# A minibinder against the RCK C-terminal domain of MG323

The binder covers a stretch of β-strands and neighboring loops on the RCK C-terminal domain of MG323, an uncharacterized *Mycoplasma genitalium* protein. This surface is largely hydrophobic, with some polar and charged side chains, and the 89-residue binder lays its helices 3 and 4 across it.

Target: HGLENEIINLGNEIIFIRSAVNNKAFFNKRLEEINFRQNTDANIISIMRSNKTVVFPLGPNTEIQPGDIITAVCQQKSLNKYLNYINP

Starting binder: SKKEEIKKMKELVEKAEEIEDLKEKADVLIELLELIAKETPSPGIKGSAKILKKLAELAKENNPKGLKLIVEIAGQYTDYIAEEAEKQQ

Structure prediction before any mutation:
Amino acid sequence: HGLENEIINLGNEIIFIRSAVNNKAFFNKRLEEINFRQNTDANIISIMRSNKTVVFPLGPNTEIQPGDIITAVCQQKSLNKYLNYINP
Amino acid sequence: SKKEEIKKMKELVEKAEEIEDLKEKADVLIELLELIAKETPSPGIKGSAKILKKLAELAKENNPKGLKLIVEIAGQYTDYIAEEAEKQQ
């Protein structure tokens, strides 16, 4: 609902993003398999499952699942790249 | 002790949630994130906590939504650390 895409500009070109994952190509894939960092230039801070369970620990073997909400940090110049990748 | 540090972390989460003044909230958050980074068994959380400390410094000037999100995540990290400590008993 309205919490799926929250974009917070922190200043100094830094963006704090909370967004739902709607790219079906990611579902049930590990972060390493989709090259998340390379394709987004973002740092994942938190992943929350649809059942409100927070995913720990976060690493290359962490899977993205339907209904996941990702909180991430990126530079402002990478914001569109991030959004287009996670929600094409 | 680990139990004492976890109790302190939980107290700091509650304090940060209550504080309305942005600079005071950020100061409490930074103290909390330093403890999280020190006490976490997770290298990922340690790295993220250091990032969040820098973000709290940026948000304290005029970004209540940014600080609120950092409090929420610090609470998630604190809960994880407490759960992992209980598994070691």

All structures and effects on binding here are computed judgments of a modelled interface, not measurements. Each trial alters the running best, and its substitutions, always in the binder, are dropped unless said to be kept.

## Trial 1: p.Gly66Val, p.Ile70Thr, p.Glu72Ile

What do three β-branched replacements do in helix 4? The design ranks far lower. Val66 packs against target Leu10 and Phe16, which glycine only grazed. However, position 70 loses its hold on target Phe16, and position 72 its salt bridge to target Arg18. The blame cannot be divided.

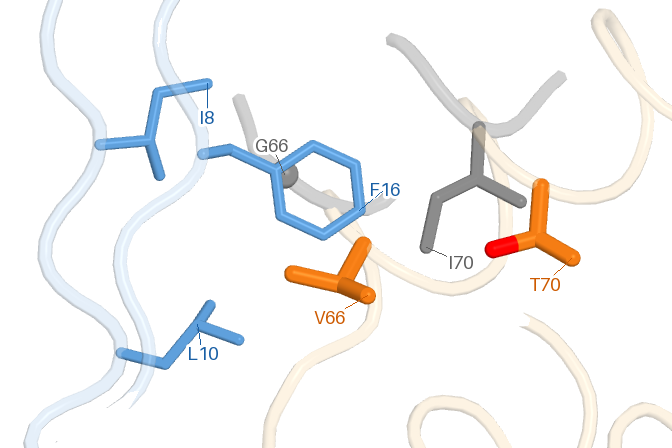
p.Gly66Val and p.Ile70Thr near target Ile8, Leu10 and Phe16, with old side chains gray, new ones orange and target residues blue. These views use one predicted model apiece and draw its polar contacts as dashes; only those that persist from model to model count as bonds in the text.

## Trial 2: p.Leu52Phe, p.Leu55Ile, p.Tyr77Phe

How do three conservative swaps across both helices fare? The modelled interaction gets weaker. Ile55 keeps leucine's partners, but Phe52 loses target Phe16. Phe77 still meets target Phe56, yet lacks the hydroxyl that bonded to the backbone of target Ile45. Either loss might contribute.

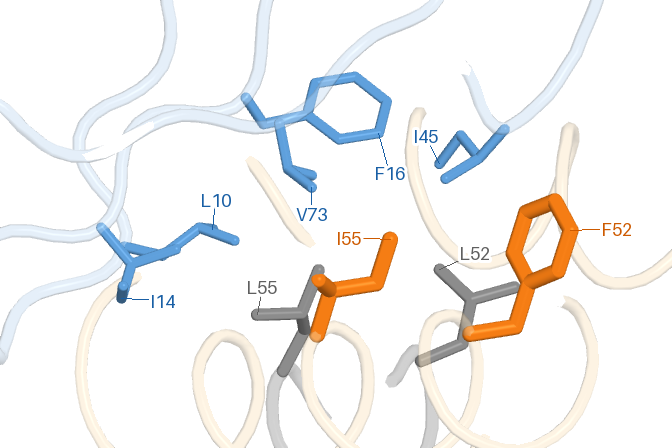
p.Leu55Ile and p.Leu52Phe with target Leu10, Phe16, Ile45 and Val73.

## Trial 3: p.Gln76Ile

What if this helix 4 glutamine becomes hydrophobic? The variant is expected to be a much weaker binder. Isoleucine retains target Val54 and adds Phe56, but cannot hydrogen-bond to target Ser46 as glutamine did. The site may prefer a side chain with some polarity.

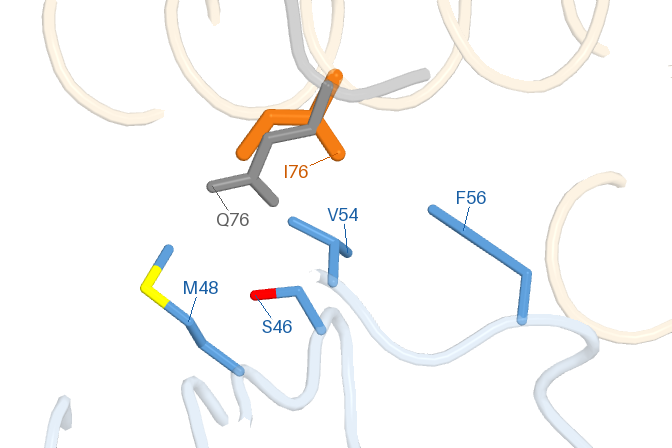
p.Gln76Ile with target Ser46, Val54 and Phe56.

## Trial 4: p.Leu55Phe, p.Asn63Asp

What comes of a ring in helix 3 and an acid in the following loop? The pair ranks much worse. Phe55 adds target Ile14 to leucine's partners, Leu10, Phe16 and Val73. Asp63 rests on target Leu10 and loses asparagine's hydrogen bond to the backbone of target Asn9, perhaps because a carboxylate cannot donate one.

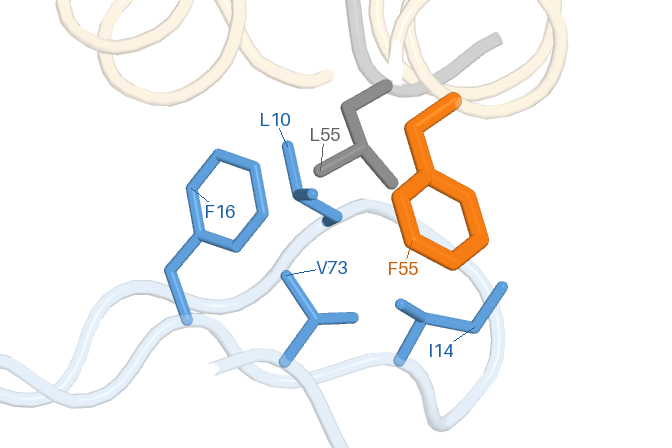
p.Leu55Phe with target Leu10, Ile14, Phe16 and Val73.

## Trial 5: p.Leu58Val, p.Ile70Phe, p.Gln76Trp

Suppose helix 3 loses bulk while helix 4 gains it? The combination is predicted to be very damaging. Val58 only skims target Leu10, Asn12 and Ile14, where leucine sat snugly. Phe70 adds target Leu10, and Trp76 spreads over target Ser46, Met48, Val54 and Phe56. Binder Tyr77 loses its backbone hydrogen bond, so the rings may disturb the fit.

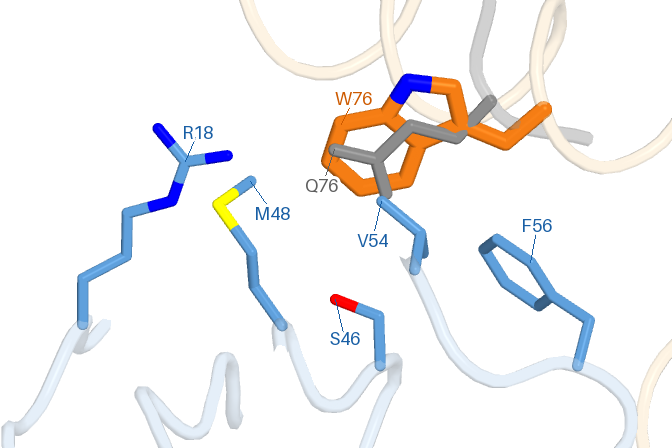
p.Gln76Trp with target Ser46, Met48, Val54 and Phe56.

## Trial 6: p.Leu52Glu, p.Leu69Gly

What happens when each helix gives up a leucine? The design ranks far lower, and no reliable binding arrangement emerges. Leu52 had covered target Phe16 and Ile45, and Leu69 target Ile8, Phe16 and Arg18. A charge and a missing side chain plausibly strip hydrophobic cover from that shared phenylalanine.

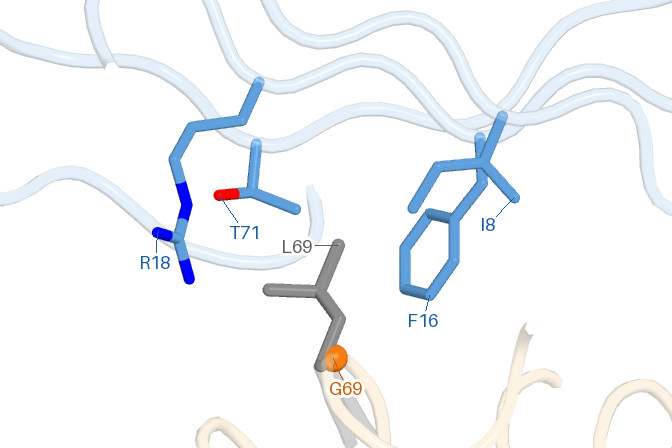
p.Leu69Gly, with the variant laid onto the earlier design's pose, beside target Ile8, Phe16 and Arg18.

## Trial 7: p.Leu55Phe

How does this helix 3 phenylalanine do alone? The modelled interaction gets much weaker. The ring again reaches target Ile14, while binder Leu58 loses that residue and binder Leu52 loses target Ile45. It seems to gain contact at its neighbors' expense.

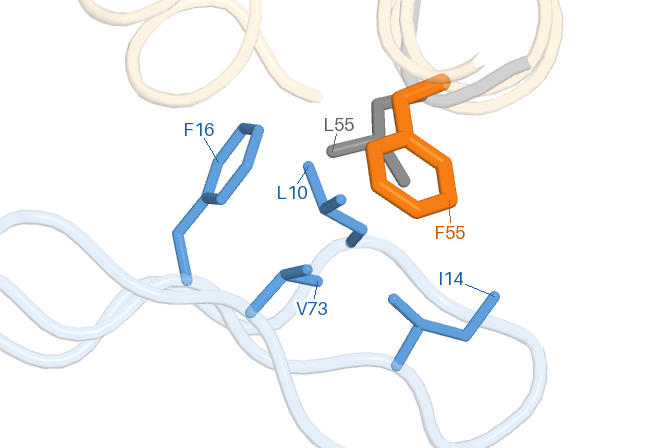
p.Leu55Phe with target Leu10, Ile14, Phe16 and Val73.

## Trial 8: p.Ile45Trp, p.Gly66Val

What about enlarging one residue on each helix? The result ranks far worse. Trp45 extends from target Phe56 to Val54 and Leu58, and Val66 presses on target Ile8 and Leu10. The binder's own Leu58 loses target Leu10, Asn12 and Ile14, suggesting that added bulk lifts it away.

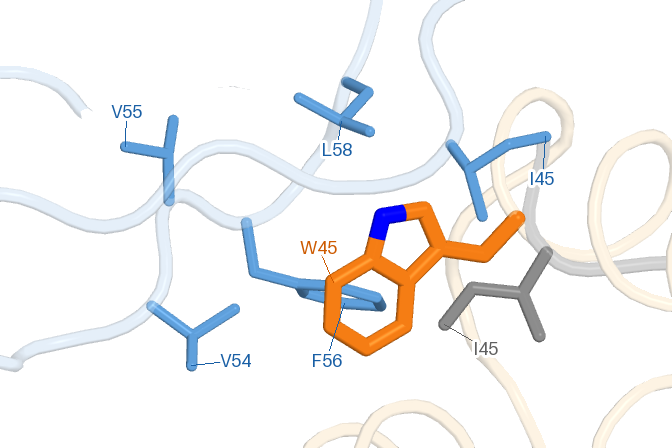
p.Ile45Trp with target Val54, Phe56 and Leu58.

## Trial 9: p.Gly66Ala

What does one added methyl group do in helix 4? It is predicted to be advantageous, and Ala66 joins the running best. Like glycine, it only brushes target Ile8, Leu10 and Phe16. Nearby contacts are both gained and lost, offering no clear explanation. Alanine may steady the helix while still fitting a tight space.

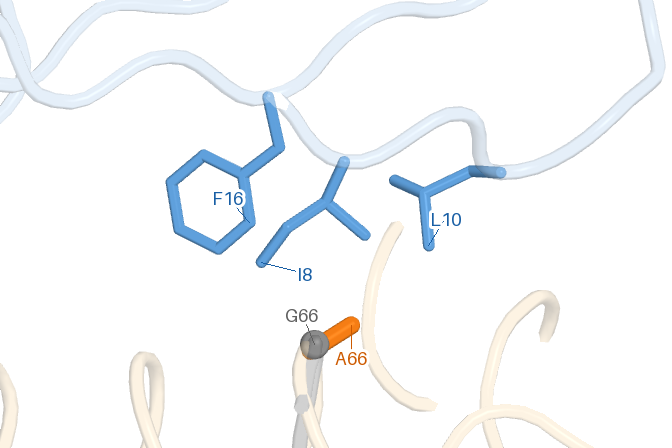
p.Gly66Ala with target Ile8, Leu10 and Phe16.

## Trial 10: p.Ser42Val, p.Ile45Ala, p.Ile51Glu

How do changes in helix 3 and its preceding loop play out? The design ranks lower. Val42 settles against target Pro57, but Ala45 hardly reaches target Phe56. Position 51 trades target Asn43 and Ile45 for Val73, putting a charge against a hydrophobic side chain. Losing the isoleucines probably outweighs the gain.

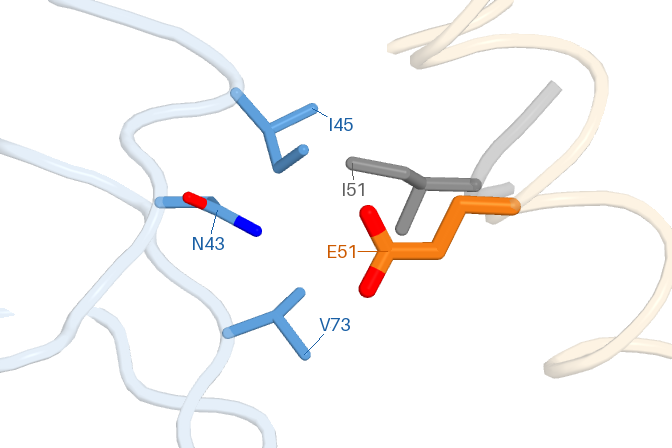
p.Ile51Glu with target Asn43, Ile45 and Val73.

## Trial 11: p.Leu55Phe, p.Ala66Leu, p.Tyr77Ile

What if three hydrophobic replacements arrive together? A much weaker binder is expected, and its placement is uncertain. Phe55 has already ranked poorly alone. Leu66 may crowd the space beside target Ile8, and Ile77 cannot supply tyrosine's hydrogen bond.

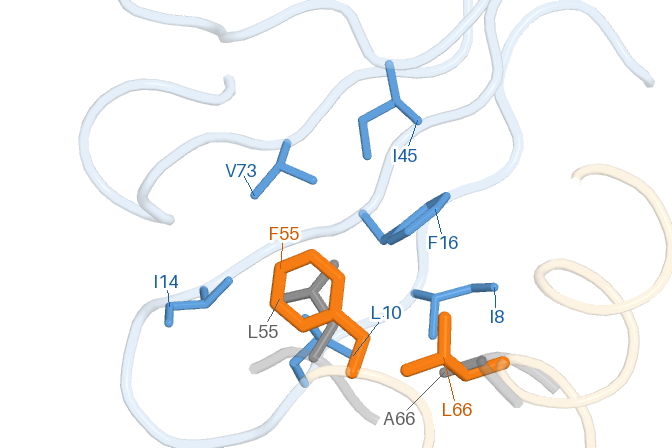
p.Leu55Phe and p.Ala66Leu with target Ile8, Leu10, Phe16 and Val73.

## Trial 12: p.Gly44Ser, p.Leu69Arg

What follows from a hydroxyl on helix 3 and a positive charge on helix 4? The modelled interaction gets stronger, and both substitutions are kept. Ser44 hydrogen-bonds to the backbone of target Leu58, which glycine scarcely met. Arg69 preserves leucine's packing on target Phe16 and adds a salt bridge to target Glu6, despite lying near the positive target Arg18. Either could explain the gain, which comes even as binder Asn63 and Gln76 lose their hydrogen bonds.

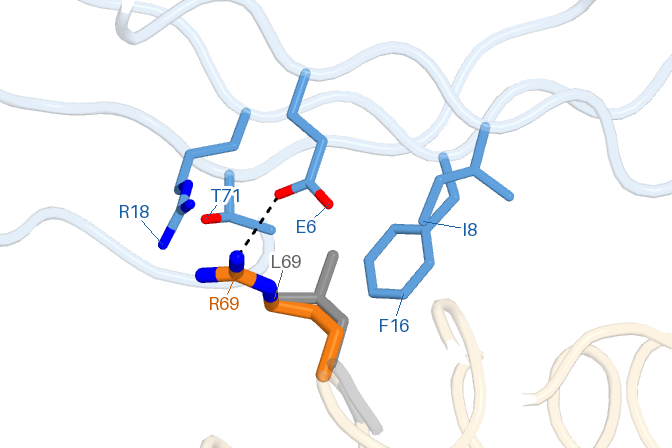
p.Leu69Arg with target Glu6, Phe16 and Arg18.

## Trial 13: p.Ile70Phe

How does an aromatic ring fare at this helix 4 position? It ranks much lower, with no dependable model of the complex. Isoleucine had rested on target Phe16, and a larger, rigid ring may not fit there.

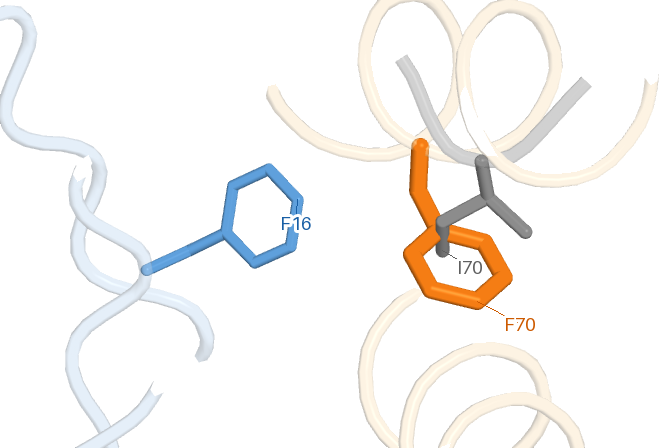
p.Ile70Phe with target Phe16.

## Trial 14: p.Ala66Phe

What if this helix 4 alanine grows into phenylalanine? The substitution is predicted to be severely damaging. Alanine by now packs on target Ile8, and the ring adds Leu10 and Phe16. But binder Leu52 and Leu55 both lose target Phe16, as though the ring wedges them off.

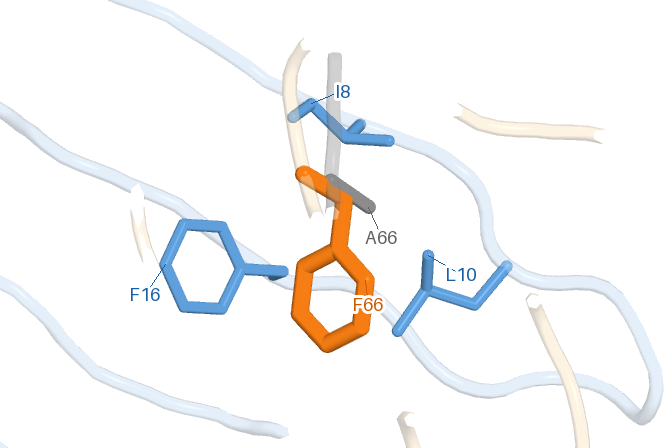
p.Ala66Phe with target Ile8, Leu10 and Phe16.

## Trial 15: p.Asp21Asn, p.Val71Asn, p.His76 from Gln76 (p.Gln76His)

What do one loop change and two helix 4 changes bring? The design ranks higher, and all three are carried forward. Positions 21 and 71 make no lasting target contact before or after, and His76 lies on target Val54 and Phe56 just as glutamine did. The contacts do not explain the gain.

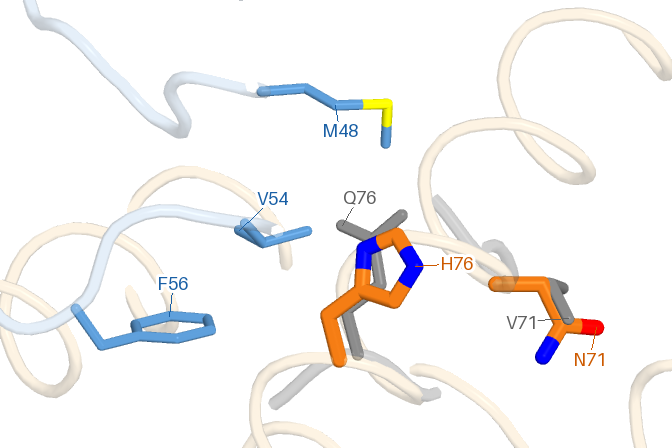
p.Gln76His and p.Val71Asn with target Met48, Val54 and Phe56.

## Trial 16: p.Leu52Glu

What does this helix 3 glutamate do by itself? The modelled interaction gets far weaker. Leucine packed against target Phe16 and Ile45, whereas glutamate merely grazes Ile45. A carboxylate is probably ill suited to this oily patch.

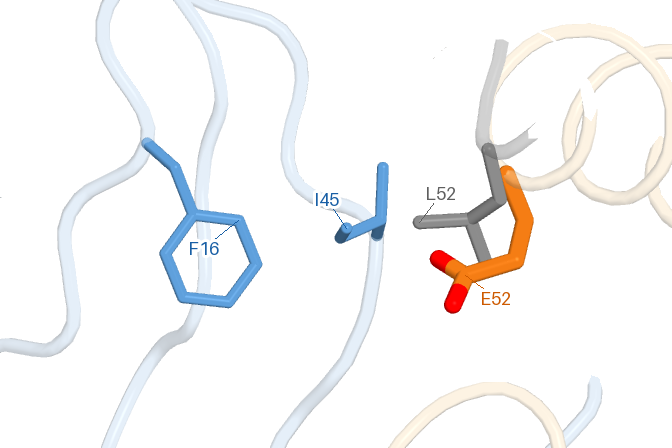
p.Leu52Glu with target Phe16 and Ile45.

## Trial 17: p.Asp27Asn, p.Tyr77Ile

How does an amide in helix 2 combine with an isoleucine in helix 4? The pair ranks much worse. Position 27 has no stable target contact either way. Ile77 keeps target Phe56 but loses the hydrogen bond to the backbone of target Ile45, and the binder shifts. Position 77 is the likelier cause, though it is not tested alone.

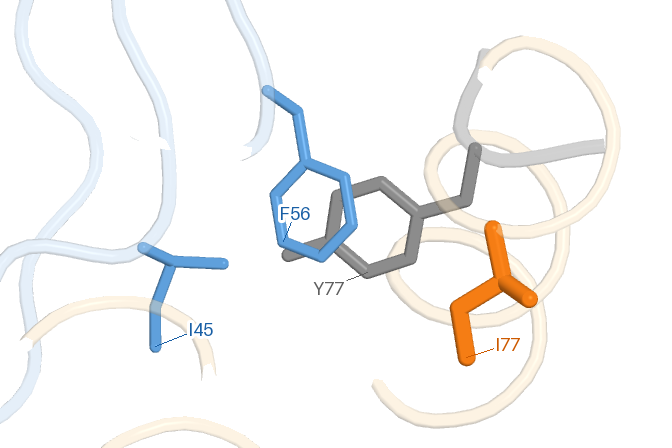
p.Tyr77Ile with target Ile45 and Phe56.

## Trial 18: p.Leu55Met, p.Arg69Tyr, p.His76Trp

What comes of a methionine in helix 3 and two aromatics in helix 4? The variant is expected to be a far weaker binder. Met55 keeps leucine's partners, and Trp76 adds target Ser46 and Met48. Tyr69 hydrogen-bonds to target Glu6 but gives up arginine's salt bridge and its bonds to the backbone of target Glu6 and Phe16. Binder Leu52, Ile70 and Ile73 all leave target Phe16, possibly displaced by the new bulk.

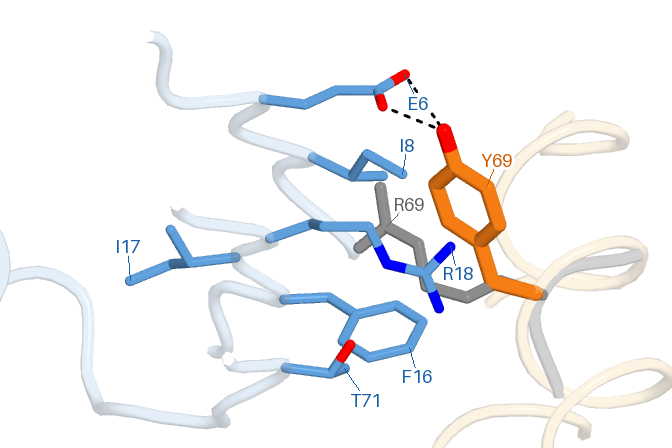
p.Arg69Tyr with target Glu6, Ile8, Phe16 and Arg18.

## The resulting design

The best design overall comes from trial 15 and carries p.Asp21Asn, p.Gly44Ser, p.Gly66Ala, p.Leu69Arg, p.Val71Asn and p.Gln76His. It ranks far above the start, and its interface is predicted with confidence.

Final binder: SKKEEIKKMKELVEKAEEIENLKEKADVLIELLELIAKETPSPSIKGSAKILKKLAELAKENNPKALKRINEIAGHYTDYIAEEAEKQQ

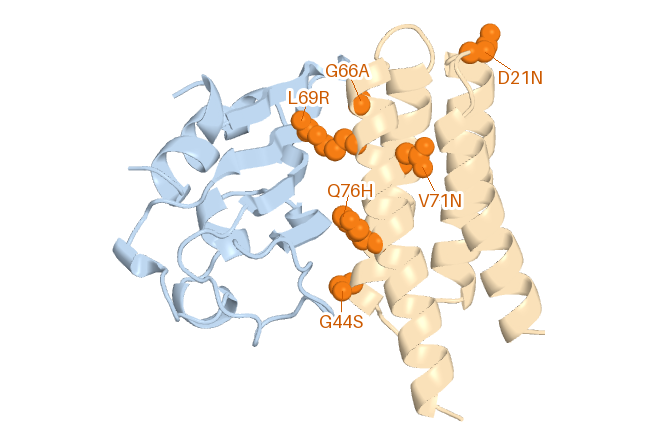
The whole final complex, with the target pale blue, the binder pale orange and side chains that differ from the start as orange spheres.

## What this target wants

The predictions favor medium-sized aliphatic side chains around target Leu10, Phe16 and Ile45, supplied by binder Ile51, Leu52, Leu55, Leu58, Ile70 and Ile73. Position 66 does best as a small alanine. A second patch, around target Phe56, takes binder Ile45, Tyr77, Tyr80 and a polar residue at 76, histidine or glutamine.

Around these patches, the favored designs use polar groups with definite partners. Binder Arg69 and Glu72 pair with target Glu6 and Arg18 respectively, while binder Ser44 and Tyr77 bond to the target backbone. These positions change only alongside others, so their individual worth is less certain.

The clearest things to avoid are phenylalanine at binder positions 55, 66 or 70, glutamate at 52 and isoleucine at 76. In these models, a larger side chain often touches more of the target while its neighbors lose their grip.